User: The target is an archaeal cupin type-2 domain-containing protein.

Target sequence: MRISRLDEVGFEDFVERGSRSASRKTLVMEKFFRLRYYSLEPGGQTPFDIHDYEHVVVVVKGRGSIISREDEAPRIYHVAEGDVIHIGPRDPHQFVNTGNTPFEFLCFSTSSELYVGKVQEALGGKT

Starting binder: MFIVNIFGMSDEEVVEAIEELKERVRENAGLYSPEMLQGHFDFYDAVRQMGLEHNRRKREAAQQ

In silico complex, binder last:
């Protein structure tokens, strides 16, 4: 059993292309699944992503938006504290803090592709 | 994309919402190995407990 306290895990700046004022913590990294905690400052955003693996997201603080697409058209979902969000395979998603307070959420992922990425990360390669 | 809010619900409503989310995983179980499927269920069980505990604390605070 491994226990991690949220305030004992350090934030790392999330500096990928398309991110802004975003940081994250990796709370669990296992063979087939990962749990991360994101914090977006007001005006902050994640990259716009599409991938084959899924996310389950829980908003724990604040409110924000998810920019997506549905039937080839832009779609915006407004989310707030207590929302549980299932992002399916190939569902486009970008989290944006459209509010004035921190927007923070847990992000759970599972796929065999996470294991390949974990191994490449350990070897200093790109994921 | 599917969204449900679990804060401010009754305990029974939280349990029902989480079971619906688990059924969505079961409907797509063929996409997952047994370990991946169990990981989804374990995380949803944790989310259920988060909702129940949050709502319990909120009810207690309202009694203050």
């Amino acid at each position: 059993m491994r226990i991690s306290r949220l305030d004992e895990v350090g934030f790392e700046d999330f500096v990928e292309r398309g991110s802004r004022s975003a940081s994250r913590k990796t709370l669990v990294m296992e063979k087939f699944f990962r749990l991360r905690y994101y914090s977006l400052e007001p005006g902050g955003q994640t990259p716009f992503d599409i991938h084959d693996y899924e996310h389950v997201v829980v908003v724990v603080k604040g409110r924000g938006s998810i920019i997506s697409r549905e039937d080839e058209a832009p779609r915006i979902y407004h989310v707030a504290e207590g929302d549980v969000i299932h992002i399916g395979p190939r569902d486009p998603h970008q989290f944006v803090n459209t509010g004035n307070t921190p927007f923070e959420f847990l992000c759970f992922s599972t796929s065999s592709e996470l294991y390949v990425g974990k191994v490449q990360e350990a070897l200093g390669g790109k994921t | 994309m599917f969204i449900v809010n679990i804060f401010g619900m009754s305990d029974e409503e939280v349990v029902e919402a989480i079971e619906e989310l688990k059924e969505r995983v079961r409907e797509n179980a063929g996409l997952y190995s047994p370990e991946m499927l169990q990981g989804h269920f374990d995380f949803y069980d944790a989310v259920r407990q988060m909702g129940l505990e949050h709502n319990r604390r909120k009810r207690e605070a309202a009694q203050q």

Reply: All structures and effects on binding described here are computed predictions, not laboratory measurements.

User: What does M1T/Y32N do to the binder?

Reply: This candidate ranks lower than the starting design, which remains the parent. Both edits sit in loops. M1 lies against the target's I66, Y77 and I85 and hydrogen-bonds through its backbone to D91, whereas T1 keeps only Y77. N32 retains the hydrogen bond to target E54 but loses the ring's packing there. Either loss could be responsible.

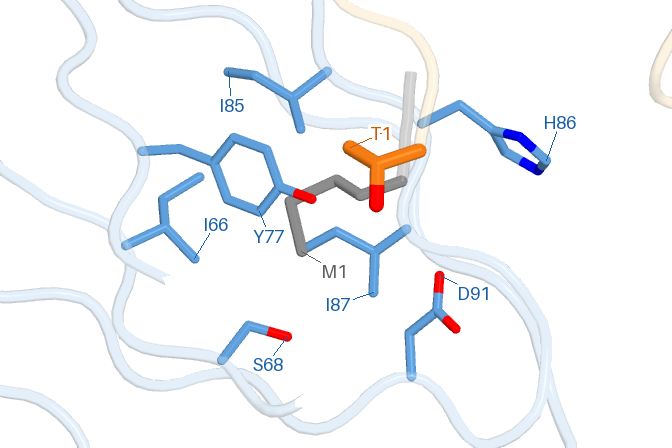
M1T is shown near target I66, Y77, I85 and D91, with the old side chain gray, the new one orange and target residues blue. Dashes in these pictures mark polar contacts in a single prediction; only those that persist from model to model count as bonds in the text.

User: What about I3V?

Reply: The candidate is predicted to bind more weakly. On the binder's strand, I3 touches target Y77, D83 and I85. Valine is a carbon shorter and no longer reaches Y77, which suggests that nonpolar contact with that ring matters.

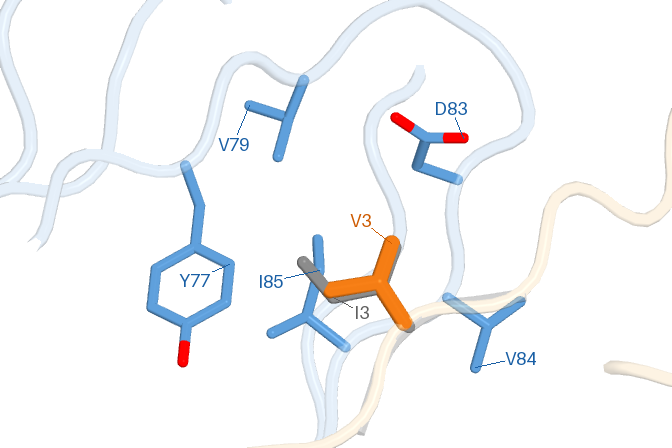
I3V is shown with target Y77, D83 and I85.

User: How does I3T/F7P fare?

Reply: It ranks far lower. No reliable placement on the target emerges, so the new contacts are unknown. Threonine puts a hydroxyl where I3 meets target Y77 and I85, while proline constrains the following loop and removes the ring lying over target E81 and G82. Either edit could do harm.

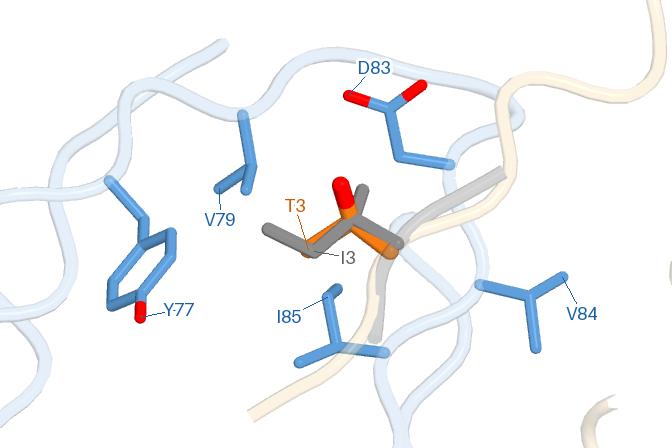
I3T is shown among target Y77, V79, D83 and I85.

User: And F7S alone?

Reply: Predicted binding is far weaker. The binder's F7 covers target E81 and G82, but serine only grazes them. Glycine leaves the target's backbone accessible, and a bulky side chain probably covers that surface in a way a small polar one cannot.

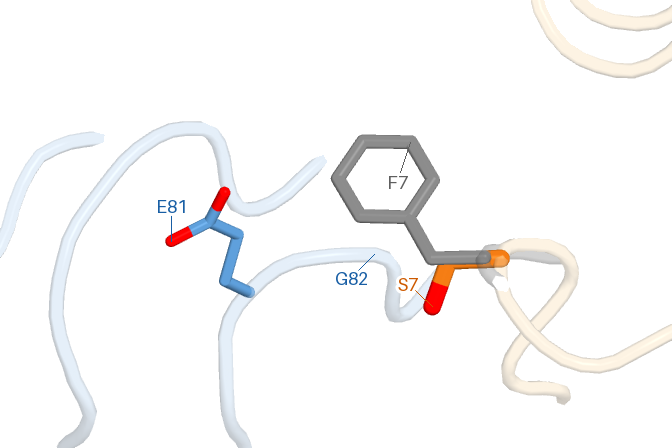
F7S is shown beside target E81 and G82.

User: What happens with F2K/M36Q?

Reply: This candidate ranks higher and becomes the parent. On the strand, K2 keeps the backbone pairing that F2 makes with target H86. In the second helix, Q36 still touches target F32 but trades S111 for T110 and Y115, and the binder's Y32 also gains contact with T110. A better fit around T110 may explain the gain, though this candidate cannot separate the edits.

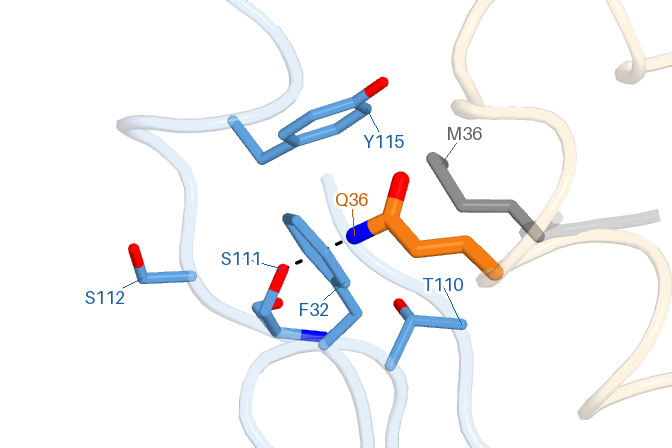
M36Q is shown with target F32, T110, S111 and Y115.

User: What does I3V/F43Y do?

Reply: It ranks far below the new parent. V3 again loses target Y77. In the second helix, F43 sits against the target's hydrophobic L35, V56, V58 and F108; tyrosine exchanges V58 for L106 and hydrogen-bonds to the V56 backbone. The binder's N28 also stops packing against target E54. Since I3V alone costs the earlier parent less, F43Y may add a penalty, perhaps for burying a hydroxyl.

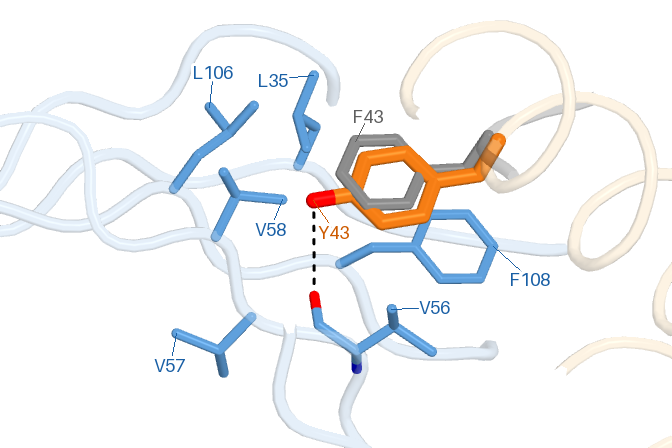
F43Y is shown among target L35, V56, V58, L106 and F108.

User: How about H40Y?

Reply: The candidate is predicted to bind more tightly, so Y40 is carried forward with K2 and Q36. In the second helix, H40 touches target E54, V56, F108 and T110. Tyrosine keeps these, adds S109 and hydrogen-bonds to the backbones of E54 and T110. Elsewhere, binder I3 reaches target V79, and binder Q36 gains a hydrogen bond to T110. The larger, more hydrophobic ring plausibly fills this partly nonpolar site better.

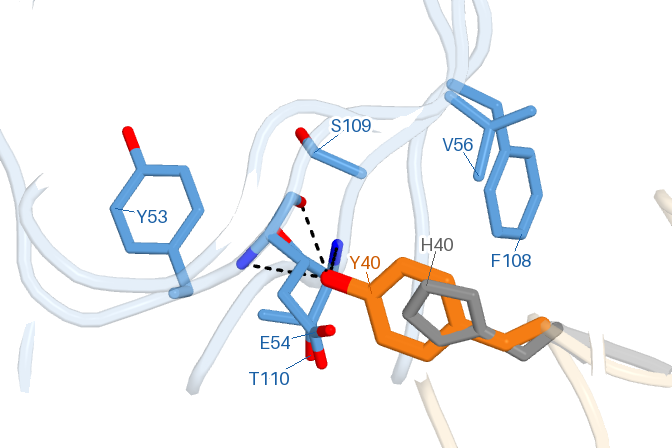
H40Y is shown with target E54, V56, F108, S109 and T110.

User: What comes of K2Y/N28V?

Reply: The ranking is about the same, and the parent stays. Y2 preserves the backbone bond to target H86. In the first helix, V28 keeps asparagine's contact with target P89 but loses its hydrogen bond and packing with E54, while binder I3 loses target V79. Those contacts appear dispensable here.

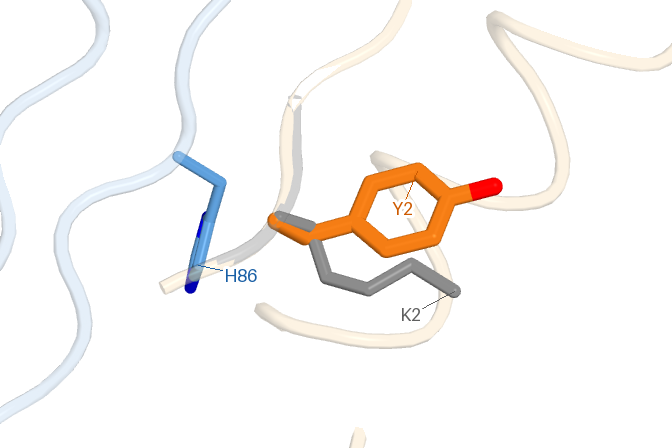
K2Y is shown beside target H86.

User: And K2E?

Reply: It ranks about level with the parent and is not adopted. Glutamate reverses the charge, yet the bond to target H86 persists. That bond joins main-chain atoms, which probably explains why the charge matters so little.

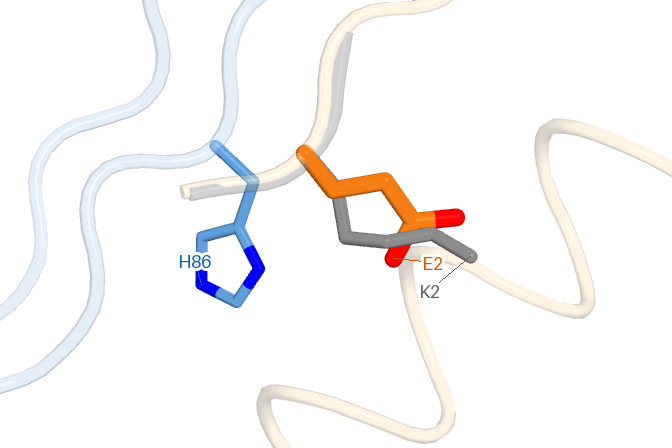
K2E is shown next to target H86.

User: What is the outcome for F7Q/F43E?

Reply: This candidate is predicted to bind far more weakly. It has no dependable bound arrangement from which to read contacts. The edits remove the rings that cover target E81 and G82 and the patch around target V56 and F108. Burying a carboxylate in that hydrophobic patch should be costly, but each edit's share is unknown.

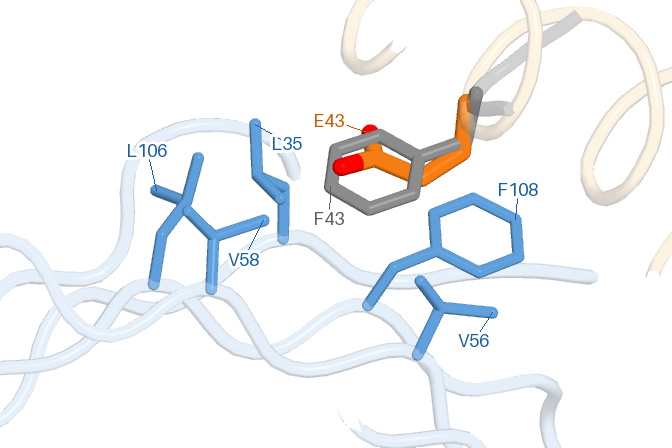
F43E is shown with target L35, V56, V58 and F108.

User: How does F7Y compare?

Reply: Predicted binding hardly changes, so the parent keeps F7. Tyrosine lies over target E81 and G82 as phenylalanine does, and its hydroxyl brings no evident benefit.

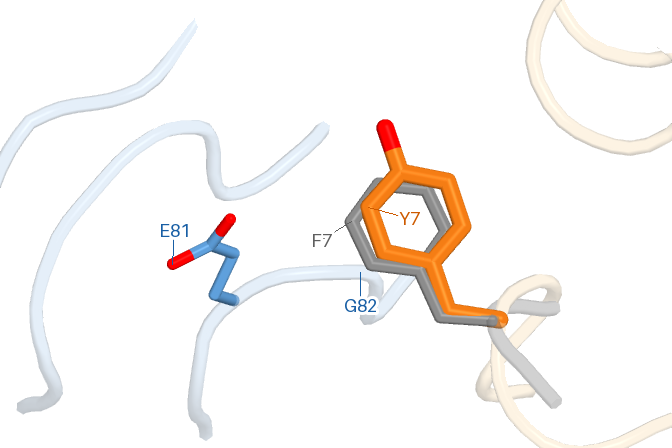
F7Y is shown near target E81 and G82.

User: What about N5Q/Y40F?

Reply: The candidate roughly ties with the parent, which stays. On the strand, Q5 keeps N5's hydrogen bond to the target's E81 backbone and its contact with G82, but stops packing against D83 and bonds to it through the binder's backbone. F40 loses target S109 and tyrosine's hydrogen bonds while retaining E54, V56, F108 and T110. Binder M50 gains target V58. Unless these changes offset one another, the ring at position 40 matters more than its hydroxyl.

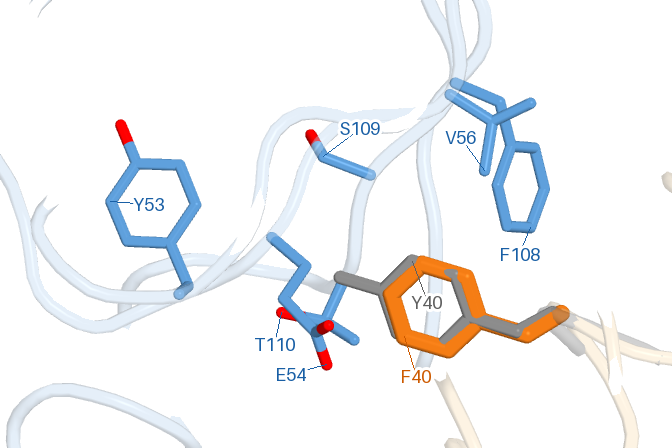
Y40F is shown among target E54, V56, F108 and T110.

User: What does F7L do?

Reply: It leaves the ranking essentially unchanged and is not kept. Leucine still covers target E81 and G82, and binder Q36 picks up a hydrogen bond to the backbone of target S112. Set beside serine, this suggests that the loop position needs bulk but does not need to be aromatic.

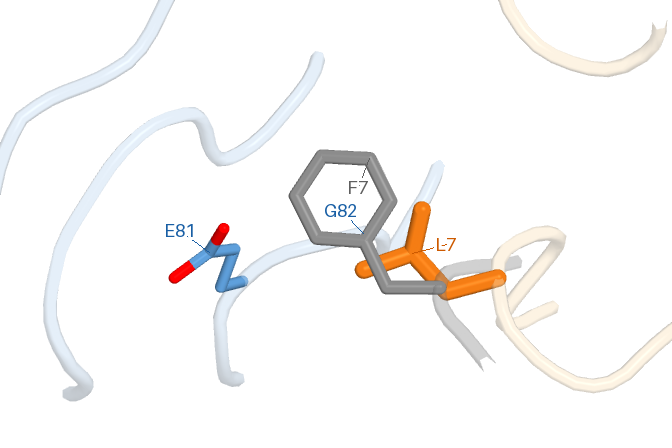
F7L is shown with target E81 and G82.

User: And K2L?

Reply: It is predicted to bind about as tightly as the parent, so K2 remains. Leucine makes the same backbone bond to target H86, and its hydrophobic side chain finds no new partner.

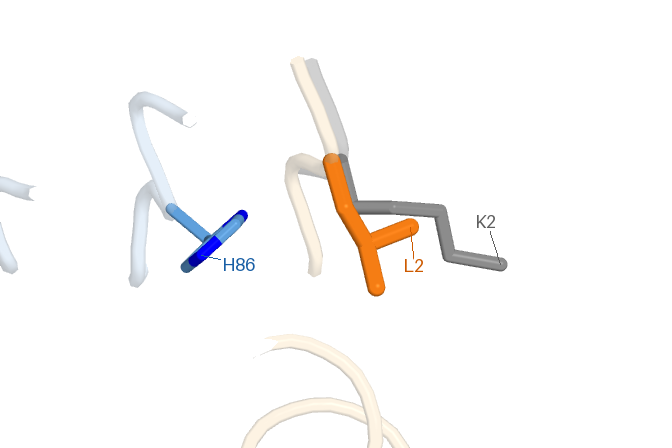
K2L is shown near target H86.

User: How does F7W/Q36L do?

Reply: It ranks alongside the parent without replacing it. W7 covers target E81 and G82 like F7. L36 still touches target F32 and T110 but cannot make glutamine's hydrogen bond. Binder Y32 gains target Y53 and V116, while binder N5 loses its packing with target D83 and binder Y40 loses its hold on T110. The gains and losses may balance.

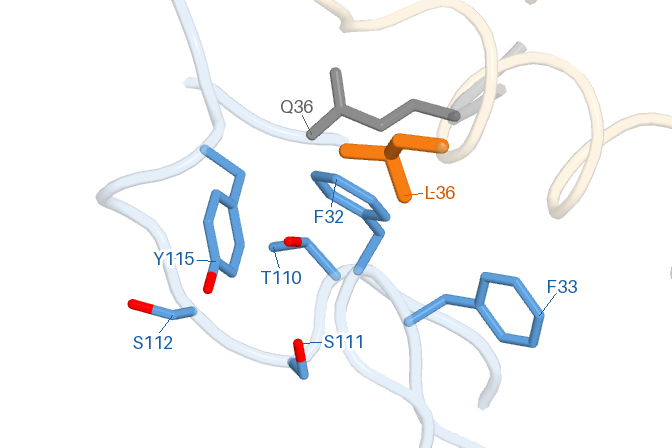
Q36L is shown with target F32, T110 and their neighbors.

User: What happens with K2F?

Reply: The ranking barely moves, and the parent is retained. Restoring the original phenylalanine leaves the backbone bond to target H86 intact. This points to M36Q as the likely source of the gain from F2K/M36Q, although Y40 is now present too.

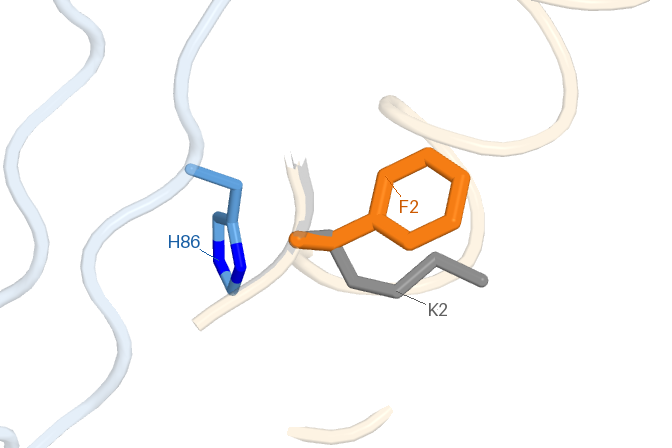
K2F is shown beside target H86.

User: What about Y44A?

Reply: Predicted binding stays about the same, and the edit is not carried forward. Y44, in the second helix, touches target V56, whereas alanine makes no lasting contact. Binder L21 gains target V56 and H86, while binder Y40 loses V56 and binder N5 no longer packs against target D83. The Y44 ring seems dispensable, perhaps because L21 compensates.

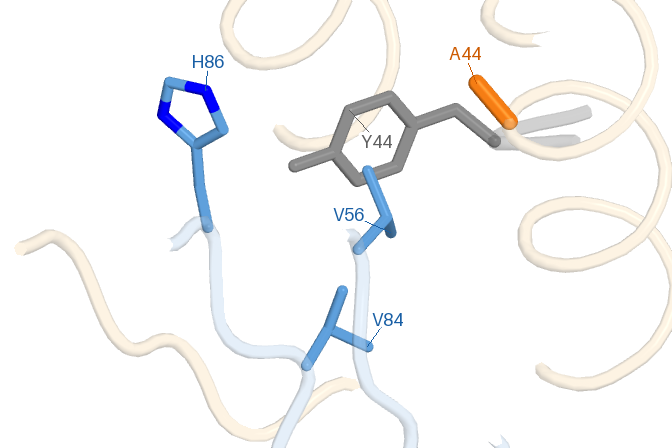
Y44A is shown with target V56, V84 and H86.

User: How does N28V/F43W fare?

Reply: This candidate ranks about even with the parent, which stays. V28 again loses target E54 and keeps P89. W43 holds target L35, V56 and F108, swaps V58 for L106 and hydrogen-bonds to the V56 backbone. Tyrosine makes the same contacts in the far lower-ranked I3V/F43Y, so the contacts at position 43 do not explain the difference.

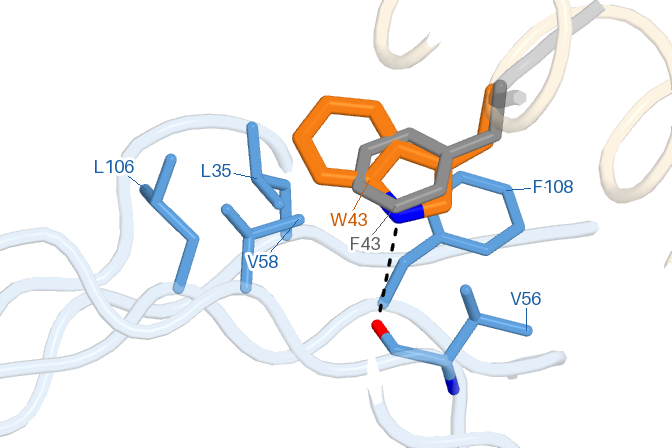
F43W is shown among target L35, V56, V58, L106 and F108.

User: And K2R/Y44M?

Reply: There is little predicted change in binding, so neither edit is kept. R2 maintains the backbone pairing with target H86, and methionine takes over tyrosine's contact with target V56, as a flexible nonpolar side chain readily can.

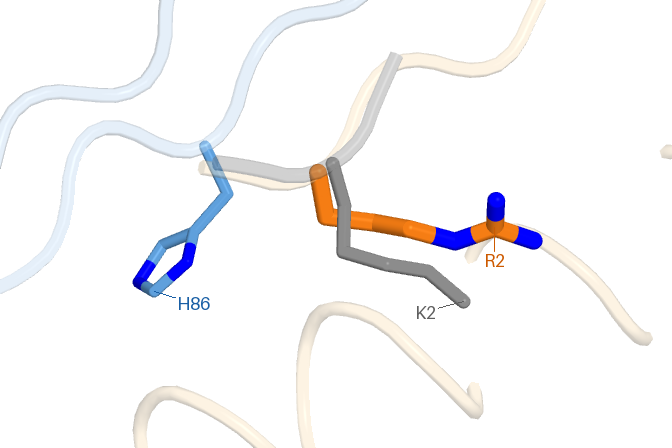
K2R is shown next to target H86.

User: Which design is best overall?

Reply: The parent carrying F2K/M36Q/H40Y, which ranks far higher than the starting design and has a confidently predicted interface.

Final binder: MKIVNIFGMSDEEVVEAIEELKERVRENAGLYSPEQLQGYFDFYDAVRQMGLEHNRRKREAAQQ

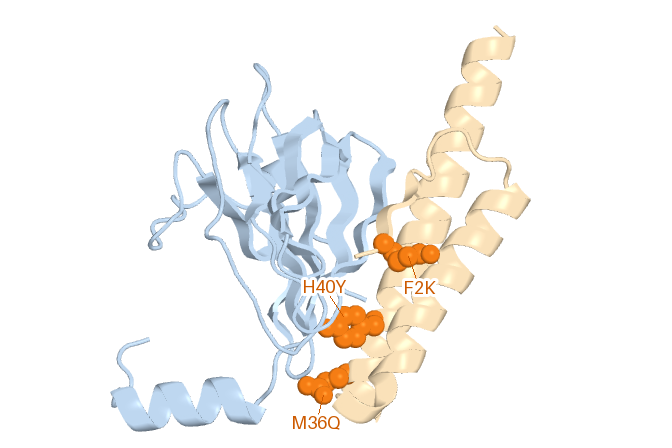
The final complex is shown with the target pale blue, the binder pale orange and side chains that differ from the start as orange spheres.

User: What does this target want from a binder?

Reply: The predictions favor backbone pairing from binder positions 2, 4 and 6 to target H86, V84 and G82, with considerable freedom in the side chain at position 2. Alongside that pairing, they favor isoleucine at 3, long enough to reach target Y77, and a bulky, largely nonpolar residue at 7 over target E81 and G82.

On the binder's second helix, they favor tyrosine over histidine at 40, against target E54, V56, F108 and T110, and phenylalanine at 43 on the hydrophobic patch around target L35 and V58. Position 36 appears to benefit from reaching target T110, as glutamine does. In paired edits, leucine at 36, phenylalanine at 40 and tryptophan at 43 are tolerated. Positions 28 and 44 seem undemanding.

The predictions argue against shortening binder I3 or putting a small polar residue at 7. With less certainty, because each comes with another edit, they also disfavor proline or glutamine at 7, glutamate or tyrosine at 43, and shrinking M1 and Y32 together.